The starting design is a nanobody that sits against the PINIT domain of the human E3 SUMO-protein ligase PIAS1, making contact mainly through CDR2 and CDR3.

Target sequence: HLTSALHPVHPDIKLQKLPFYDLLDELIKPTSLASDNSQRFRETCFAFALTPQQVQQISSSMDISGTKCDFTVQVQLRFCLSETSCPQEDHFPPNLCVKVNTKPCSLPGYLPPTKNGVEPKRPSRPINITSLVRLSTTVPNTIVVSWTAEIGRNYSMAVYLVKQL

Starting binder: ELQLVESGGGLVQAGGSLTVSCAASGFSISDNHVGWSRQAPGKERELVAMITPDGYTFYADTVEGRFTISRDNAKNTLYLQMNSLKPEDTAMYYCVALIDGEEADSSDFDVYWGQGTQVTVSG

Folding the sequences together gives this model.
């Protein structure tokens, strides 16, 4: 069990269903990022393995008809607030950085503010990490998540296998 | 400069066998997803086979059990062994490589194609 940096498992945390994706599997169930409030900068590591069927599903879903390769069966990384009152929207922790298998994961940039005094906003959405995932049944994939602590807010992370409709 | 050069195409009778080759330069085939796509006249391109950096192979249903993808990393060369060939396998066969994009805000692969080698199956 390689998620020892995670303290409480919150089985009641749920992310909102995405309207254009079918959920195929939970590779990492929603899991709290917060474990110790002694430091502002936080970092933790997660791991997941793919079954042979899942490697086949992802690989066979490659669409190379354009100039970029698209996968219709995807590995999605999602973040939300650790709230149990309702299914949660995607919501990034502050200053989020992600590495998958030691490679940096591209995240949406901050949008310019539209009004004076309004802080820049980073659009929070599912992160398609499929191109960074090792298509291997024997070597686990690793995800390193770094963020800055925010007083009064706790965040959770999940990893899903999905099919784009 | 990335280059993919196919060879080995030709005319073969139904039920026969043929191997096509792809010589790669400018990148390592062991570090990238590489494979074969084909296009029959009047049809869309079809991904036929791929091999991942970790050595996982996958095939289109239409060729499973008949075609085998392999690579020789020392020669930086990709192969497709085609057995039990059928007239519907007639197509231009292209070597394909998926290369990490250079754009800072993208984690997608760019798709590179060779010029192709013609395989014609008669009978």
């Amino acid at each position: 069990h390689l998620t020892s940096a995670l303290h409480p498992v919150h089985p009641d945390i749920k992310l909102q269903k995405l309207p254009f994706y079918d959920l195929l599997d939970e590779l990492i169930k929603p899991t709290s990022l917060a474990s110790d409030n002694s430091q502002r900068f936080r970092e933790t590591c997660f791991a997941f393995a793919l079954t042979p069927q899942q490697v086949q599903q992802i690989s066979s879903s490659m669409d190379i008809s354009g100039t970029k390769c698209d996968f219709t069966v995807q590995v999605q990384l999602r973040f939300c607030l650790s709230e149990t009152s309702c299914p949660q929207e995607d919501h990034f922790p502050p200053n989020l950085c992600v590495k998958v298998n030691t490679k940096p994961c591209s995240l949406p940039g901050y949008l310019p503010p539209t009004k004076n005094g309004v802080e820049p906003k980073r659009p929070s959405r599912p992160i398609n990490i499929t191109s960074l995932v090792r298509l291997s049944t024997t070597v686990p994939n690793t995800i390193v998540v770094s963020w800055t602590a925010e007083i009064g807010r706790n965040y959770s992370m999940a990893v899903y296998l999905v099919k784009q409709l | 400069e990335l280059q993919l050069v196919e060879s080995g195409g030709g005319l073969v009778q139904a039920g026969g066998s043929l191997t096509v080759s792809c010589a790669a330069s400018g990148f390592s085939i062991s570090d990238n997803h590489v494979g074969w796509s084909r296009q029959a006249p009047g049809k869309e391109r079809e991904l036929v086979a791929m091999i991942t950096p970790d050595g996982y192979t996958f095939y289109a249903d239409t060729v499973e059990g008949r075609f085998t993808i392999s690579r020789d990393n020392a020669k930086n060369t990709l192969y497709l062994q085609m057995n039990s060939l059928k007239p519907e396998d007639t197509a231009m066969y292209y070597c394909v490589a998926l290369i990490d994009g250079e754009e800072a805000d993208s984690s997608d692969f760019d798709v590179y194609w060779g010029q192709g080698t013609q395989v014609t199956v008669s009978g």

Numbering runs sequentially along each chain, not by an antibody scheme. The binder's CDR3 follows the target loop from M62 to F71 and reaches target S106 and S131, while CDR2 lies near target V55, S59 and R134. All structures and binding effects described here are computed estimates that experiments would have to confirm.

## Trial 1: A104S

Binder A104, in CDR3, only grazes target S106. What does adding a hydroxyl with A104S do?

Result: The predicted effect is neutral, and the edit is not kept. The serine makes a backbone hydrogen bond to target S106, but binder Y56 loses its bond to target Q56, perhaps offsetting the gain.

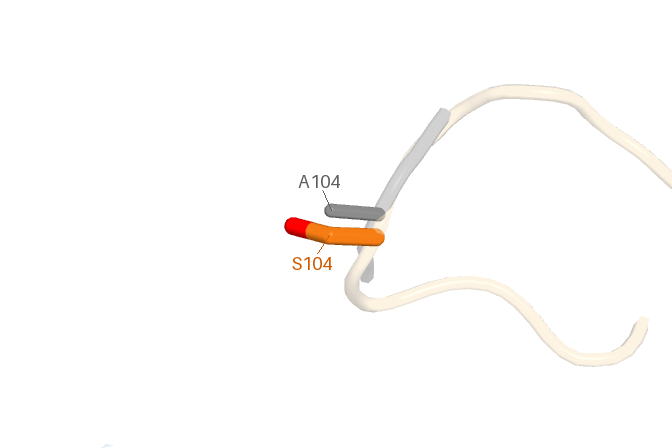
A104S, with the old side chain gray and the new one orange; target residues, blue in close-ups, are too distant to appear here. These views use one predicted model apiece and draw its polar contacts as dashes; the text counts only contacts that most of the models share.

## Trial 2: E103S+V111I

In the binder's CDR3, E103 has no steady partner, while V111 nestles against target I64, T67, K68 and C69 and pairs its backbone with T67. How does E103S+V111I fare?

Result: It underperforms the starting design in silico. Isoleucine keeps valine's contacts and the serine stays free, but binder H33, Y56 and F58 lose contacts as others form. The extra bulk may shift the binder, though neither edit is isolated.

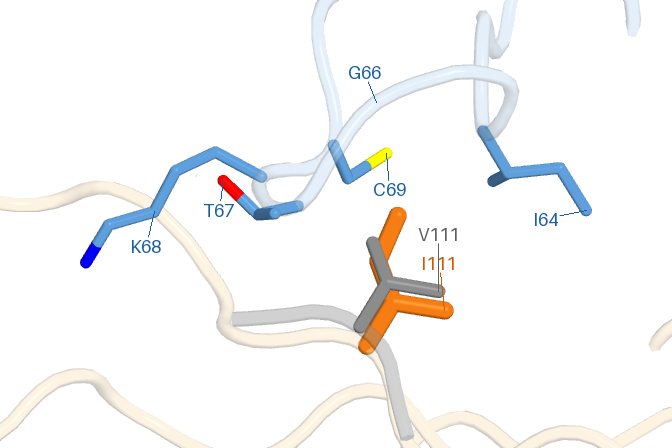
V111I beside target I64, T67, K68 and C69.

## Trial 3: E102A+F109M

Also in CDR3, binder E102 has no lasting contact, whereas F109 rests against target C69, F71 and S131, sharing a backbone hydrogen bond with C69. What follows from E102A+F109M?

Result: Predicted binding is about unchanged, so the starting design stays. Methionine takes over the ring's contacts and alanine remains unengaged, suggesting that position 109 need not be aromatic.

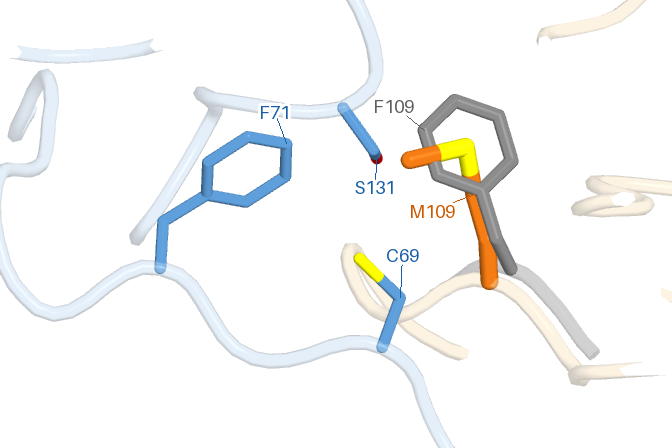
F109M beside target C69, F71 and S131.

## Trial 4: Y56F+V111A

Binder Y56, in CDR2, touches target V55 and S59 and hydrogen-bonds to Q56; binder V111 lies along the target loop. What happens when Y56F+V111A trims both?

Result: The pair is expected to hurt. Phenylalanine retains only target V55, and alanine only T67. Lost hydrogen bonding, lost packing or both could be responsible.

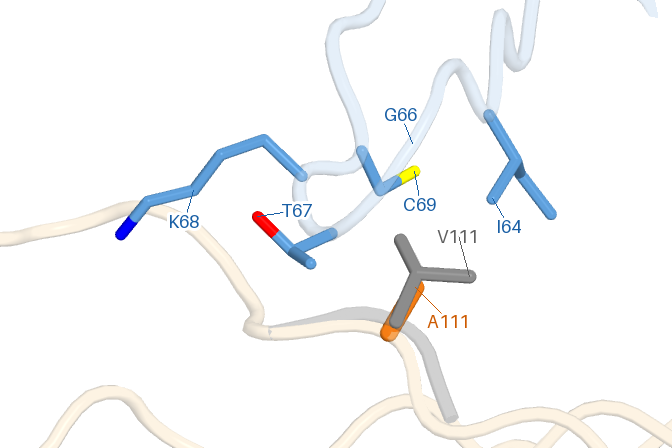
V111A beside target I64, T67, K68 and C69.

## Trial 5: F109M

Binder F109 still meets target C69, F71 and S131. What does F109M do alone?

Result: The predicted effect is slightly positive, making this the best design so far. Methionine keeps those contacts, while binder L98 gains target I64 and binder S107 gains target L132. A flexible side chain may let CDR3 settle more closely.

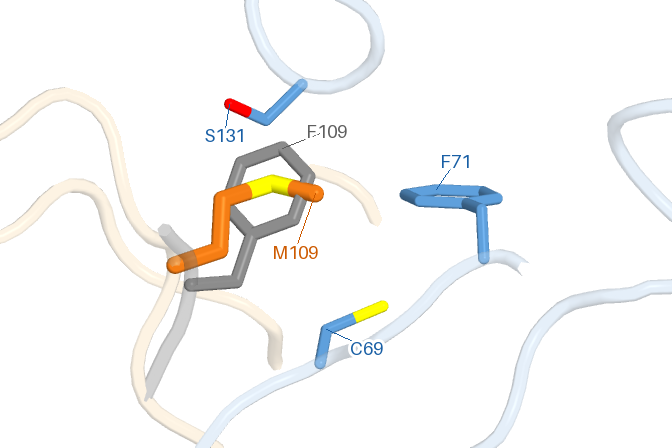
F109M with target C69, F71 and S131.

## Trial 6: V111P

Binder V111 hydrogen-bonds backbone to backbone with target T67. How does the interface respond to V111P?

Result: The variant underperforms the best design so far in silico. Proline touches target I64, T67 and K68 but loses C69 and the backbone bond, probably because it has no amide hydrogen to donate.

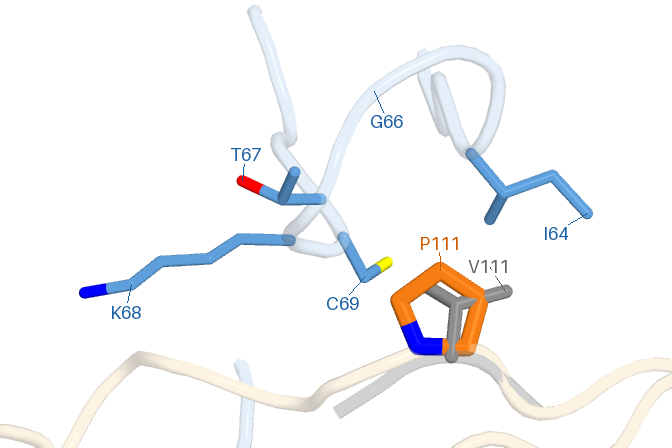
V111P beside target I64, T67, K68 and C69.

## Trial 7: S106T

The binder's S106, in CDR3, forms a backbone hydrogen bond with the target's S106. Does the added methyl of S106T matter?

Result: It is expected to make little difference, and serine stays. The bond persists, as seems reasonable for a contact made through the backbone.

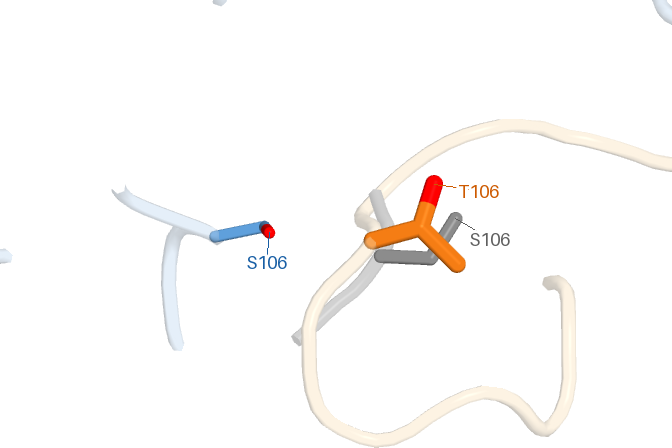
Binder S106T beside target S106.

## Trial 8: M109V

Binder M109 reaches target C69, F71 and S131. What comes of M109V, another hydrophobic choice?

Result: The predicted effect is strongly negative. No reliable bound arrangement emerges, so there are no contacts to interpret. Short and branched near the backbone, valine may fail to fill a space that suits both methionine and phenylalanine.

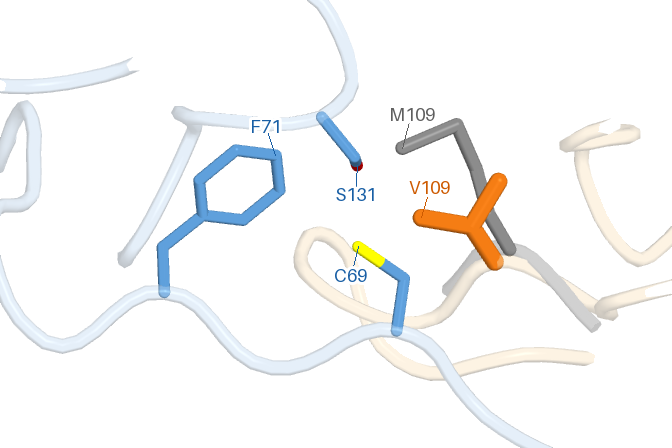
M109V with target C69, F71 and S131.

## Trial 9: M50L+D110A

Binder M50, in CDR2, brushes target M62, and binder D110, in CDR3, forms a salt bridge with target K68. Where does M50L+D110A lead?

Result: These edits are expected to hurt. Leucine rests against M62, but alanine only skims T67 and K68. The lost bridge is a plausible cause, although binder D108 now pairs with K68 and the leucine may share the blame.

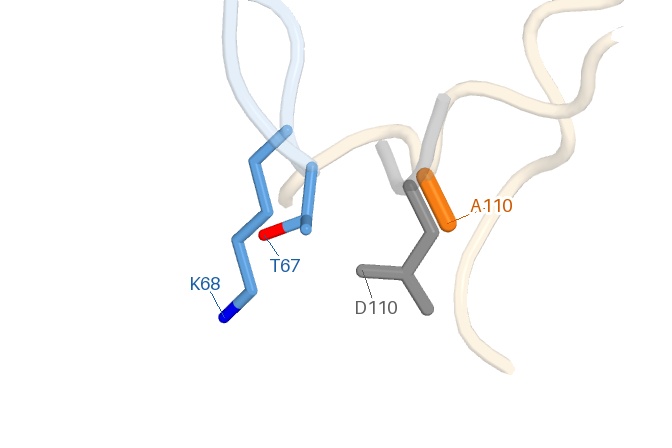
D110A beside target T67 and K68.

## Trial 10: D54E+S107N

Binder D54, in CDR2, forms a salt bridge with target R134 and touches S136. Binder S107, in CDR3, meets target L132 and makes a backbone hydrogen bond to S131. What does D54E+S107N change?

Result: The pair outperforms the best design so far in silico and is carried forward. Glutamate touches R134 without the bridge. Asparagine keeps serine's contacts and hydrogen-bonds to the backbones of target S106 and N128, so its longer, amide-tipped side chain likely supplies the gain.

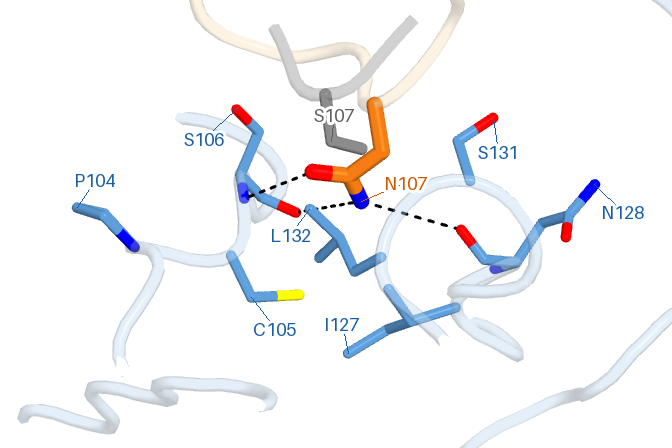
S107N among target S106, N128, S131 and L132.

## Trial 11: E54Y

Binder E54 now leans on target R134. How does an aromatic ring fare in E54Y?

Result: The two designs are level in silico, and glutamate stays. Tyrosine touches and hydrogen-bonds to R134, suggesting that a negative charge is not essential here.

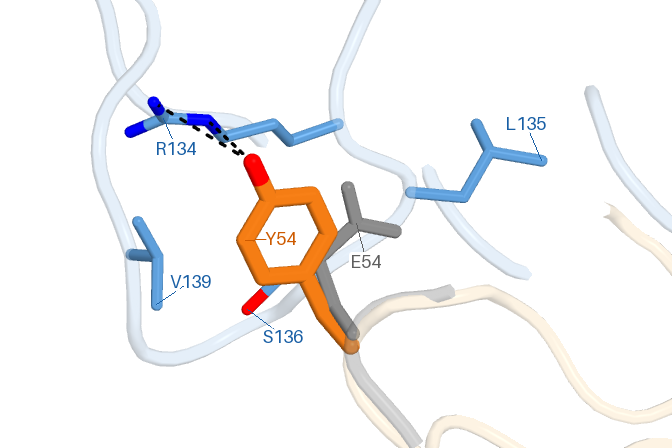
E54Y near target R134, L135, S136 and V139.

## Trial 12: E103D

Binder E103 makes only glancing contact with target S106. What does shortening it with E103D do?

Result: The predicted effect is neutral, and the edit is dropped. Aspartate contacts the same serine just as faintly, probably too little for length to matter.

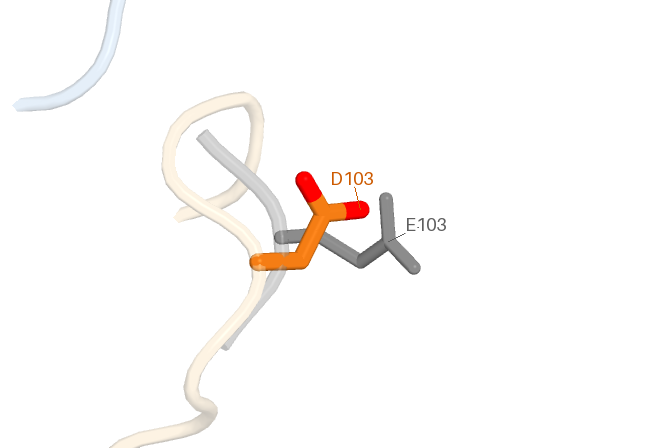
E103D, with no target residue near enough to draw.

## Trial 13: E103N

Binder E103 still skims target S106. What if E103N removes its charge?

Result: Predicted binding hardly moves, so glutamate remains. Asparagine finds no steady partner, and the charge seems to contribute little in this design.

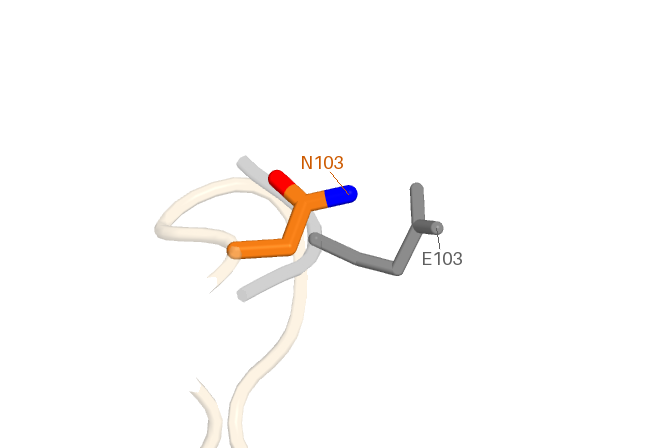
E103N, with no target residue within drawing range.

## Trial 14: E54D

Binder E54 touches only target R134. What happens when E54D returns it to aspartate?

Result: The edit is expected to help slightly and is kept. Aspartate touches target S136 as well as R134, and binder Y56 gains a hydrogen bond to target S59, perhaps reflecting a closer CDR2 fit. Only S107N now separates this design from that of trial 5, so it earns the credit for trial 10.

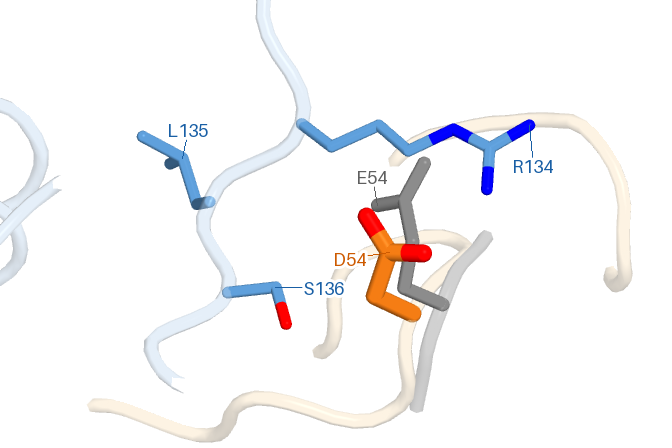
E54D beside target R134, L135 and S136.

## Trial 15: E102L

Binder E102 has no stable contact with the target. Does making it hydrophobic with E102L change the picture?

Result: The predicted effect is negligible, and the edit is set aside. Leucine finds no partner either, so this position probably lies outside the interface.

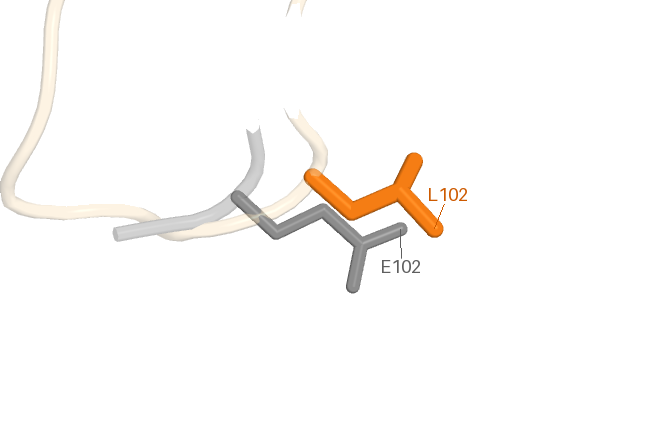
E102L, with no target residue close enough to show.

## Trial 16: Y56H+V111M

Binder Y56 touches target V55 and hydrogen-bonds to S59, while binder V111 holds the target loop around T67. How does Y56H+V111M compare?

Result: The predicted effect is negative. Histidine preserves tyrosine's contacts. Methionine still lies along the loop but loses the backbone bond to T67, and binder V96 and L98 lose target I64. Crowding at position 111 is plausible, though the edits are not separated.

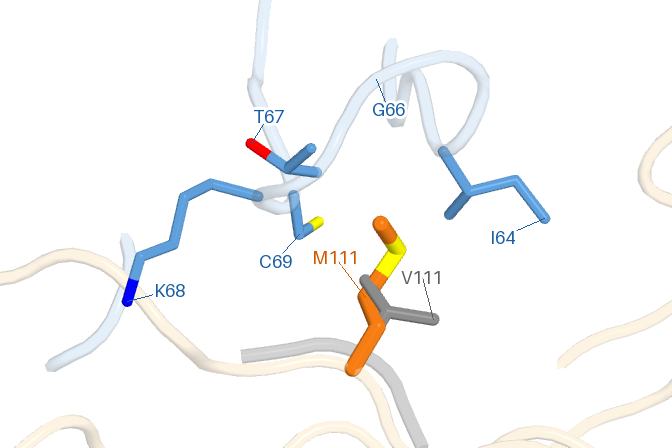
V111M beside target I64, T67, K68 and C69.

## Trial 17: H33Y+D100L

Binder H33, in CDR1, scarcely reaches target M62 and L135, and binder D100, in CDR3, forms a salt bridge with target K103. What does H33Y+D100L bring?

Result: It outperforms the best design so far in silico, and both edits are kept. Tyrosine settles against M62 and L135, while leucine trades the bridge for contact with target L132. Fuller hydrophobic coverage probably explains the gain, but neither edit can be credited alone.

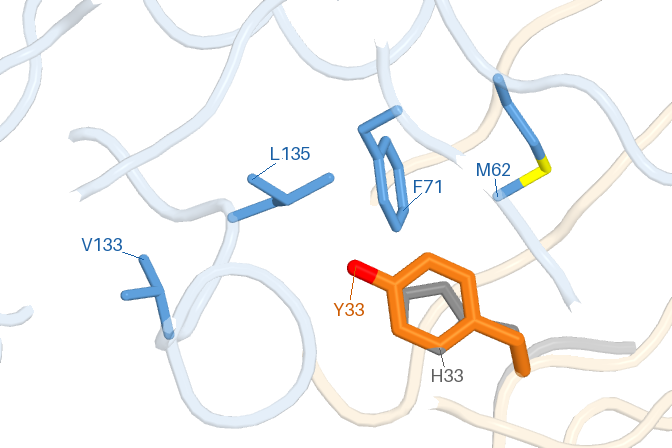
H33Y among target M62, F71, V133 and L135.

## What this target wants

The best design overall carries H33Y+D100L+S107N+F109M. It far outperforms the starting design in silico, and its interface is modelled with confidence.

Final binder: ELQLVESGGGLVQAGGSLTVSCAASGFSISDNYVGWSRQAPGKERELVAMITPDGYTFYADTVEGRFTISRDNAKNTLYLQMNSLKPEDTAMYYCVALILGEEADSNDMDVYWGQGTQVTVSG

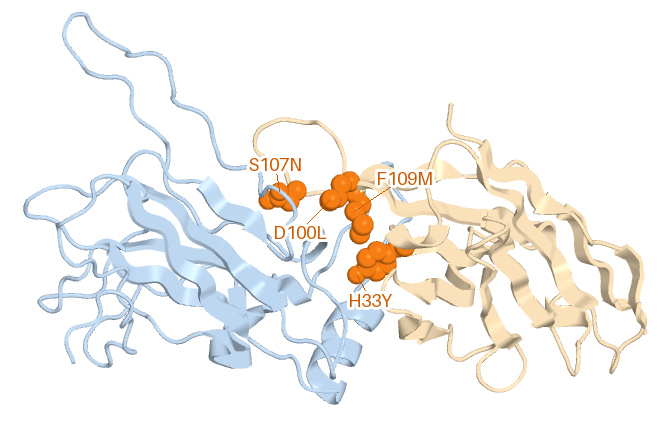
The final complex, with the target pale blue, the binder pale orange and side chains that differ from the start as orange spheres.

The predictions favor a CDR3 that pairs its backbone with target C69 and T67 through binder positions 109 and 111. Position 109 suits a long hydrophobic side chain, with methionine slightly ahead of phenylalanine and valine expected to hurt badly. At 111, valine is preferred: proline underperforms alone, and alanine, isoleucine and methionine each underperform alongside a second edit.

Around this core, the predictions favor asparagine at binder 107 to hydrogen-bond with the target backbone, and binder Y33 together with L100 to cover target M62, L132 and L135. Aspartate has a slight edge over glutamate at binder 54, facing target R134. Binder D110, paired with target K68, and binder Y56, beside target V55 and S59, seem worth retaining, though that evidence comes only from paired edits. Single edits at binder positions 102, 103, 104 and 106 leave predicted binding about where it was.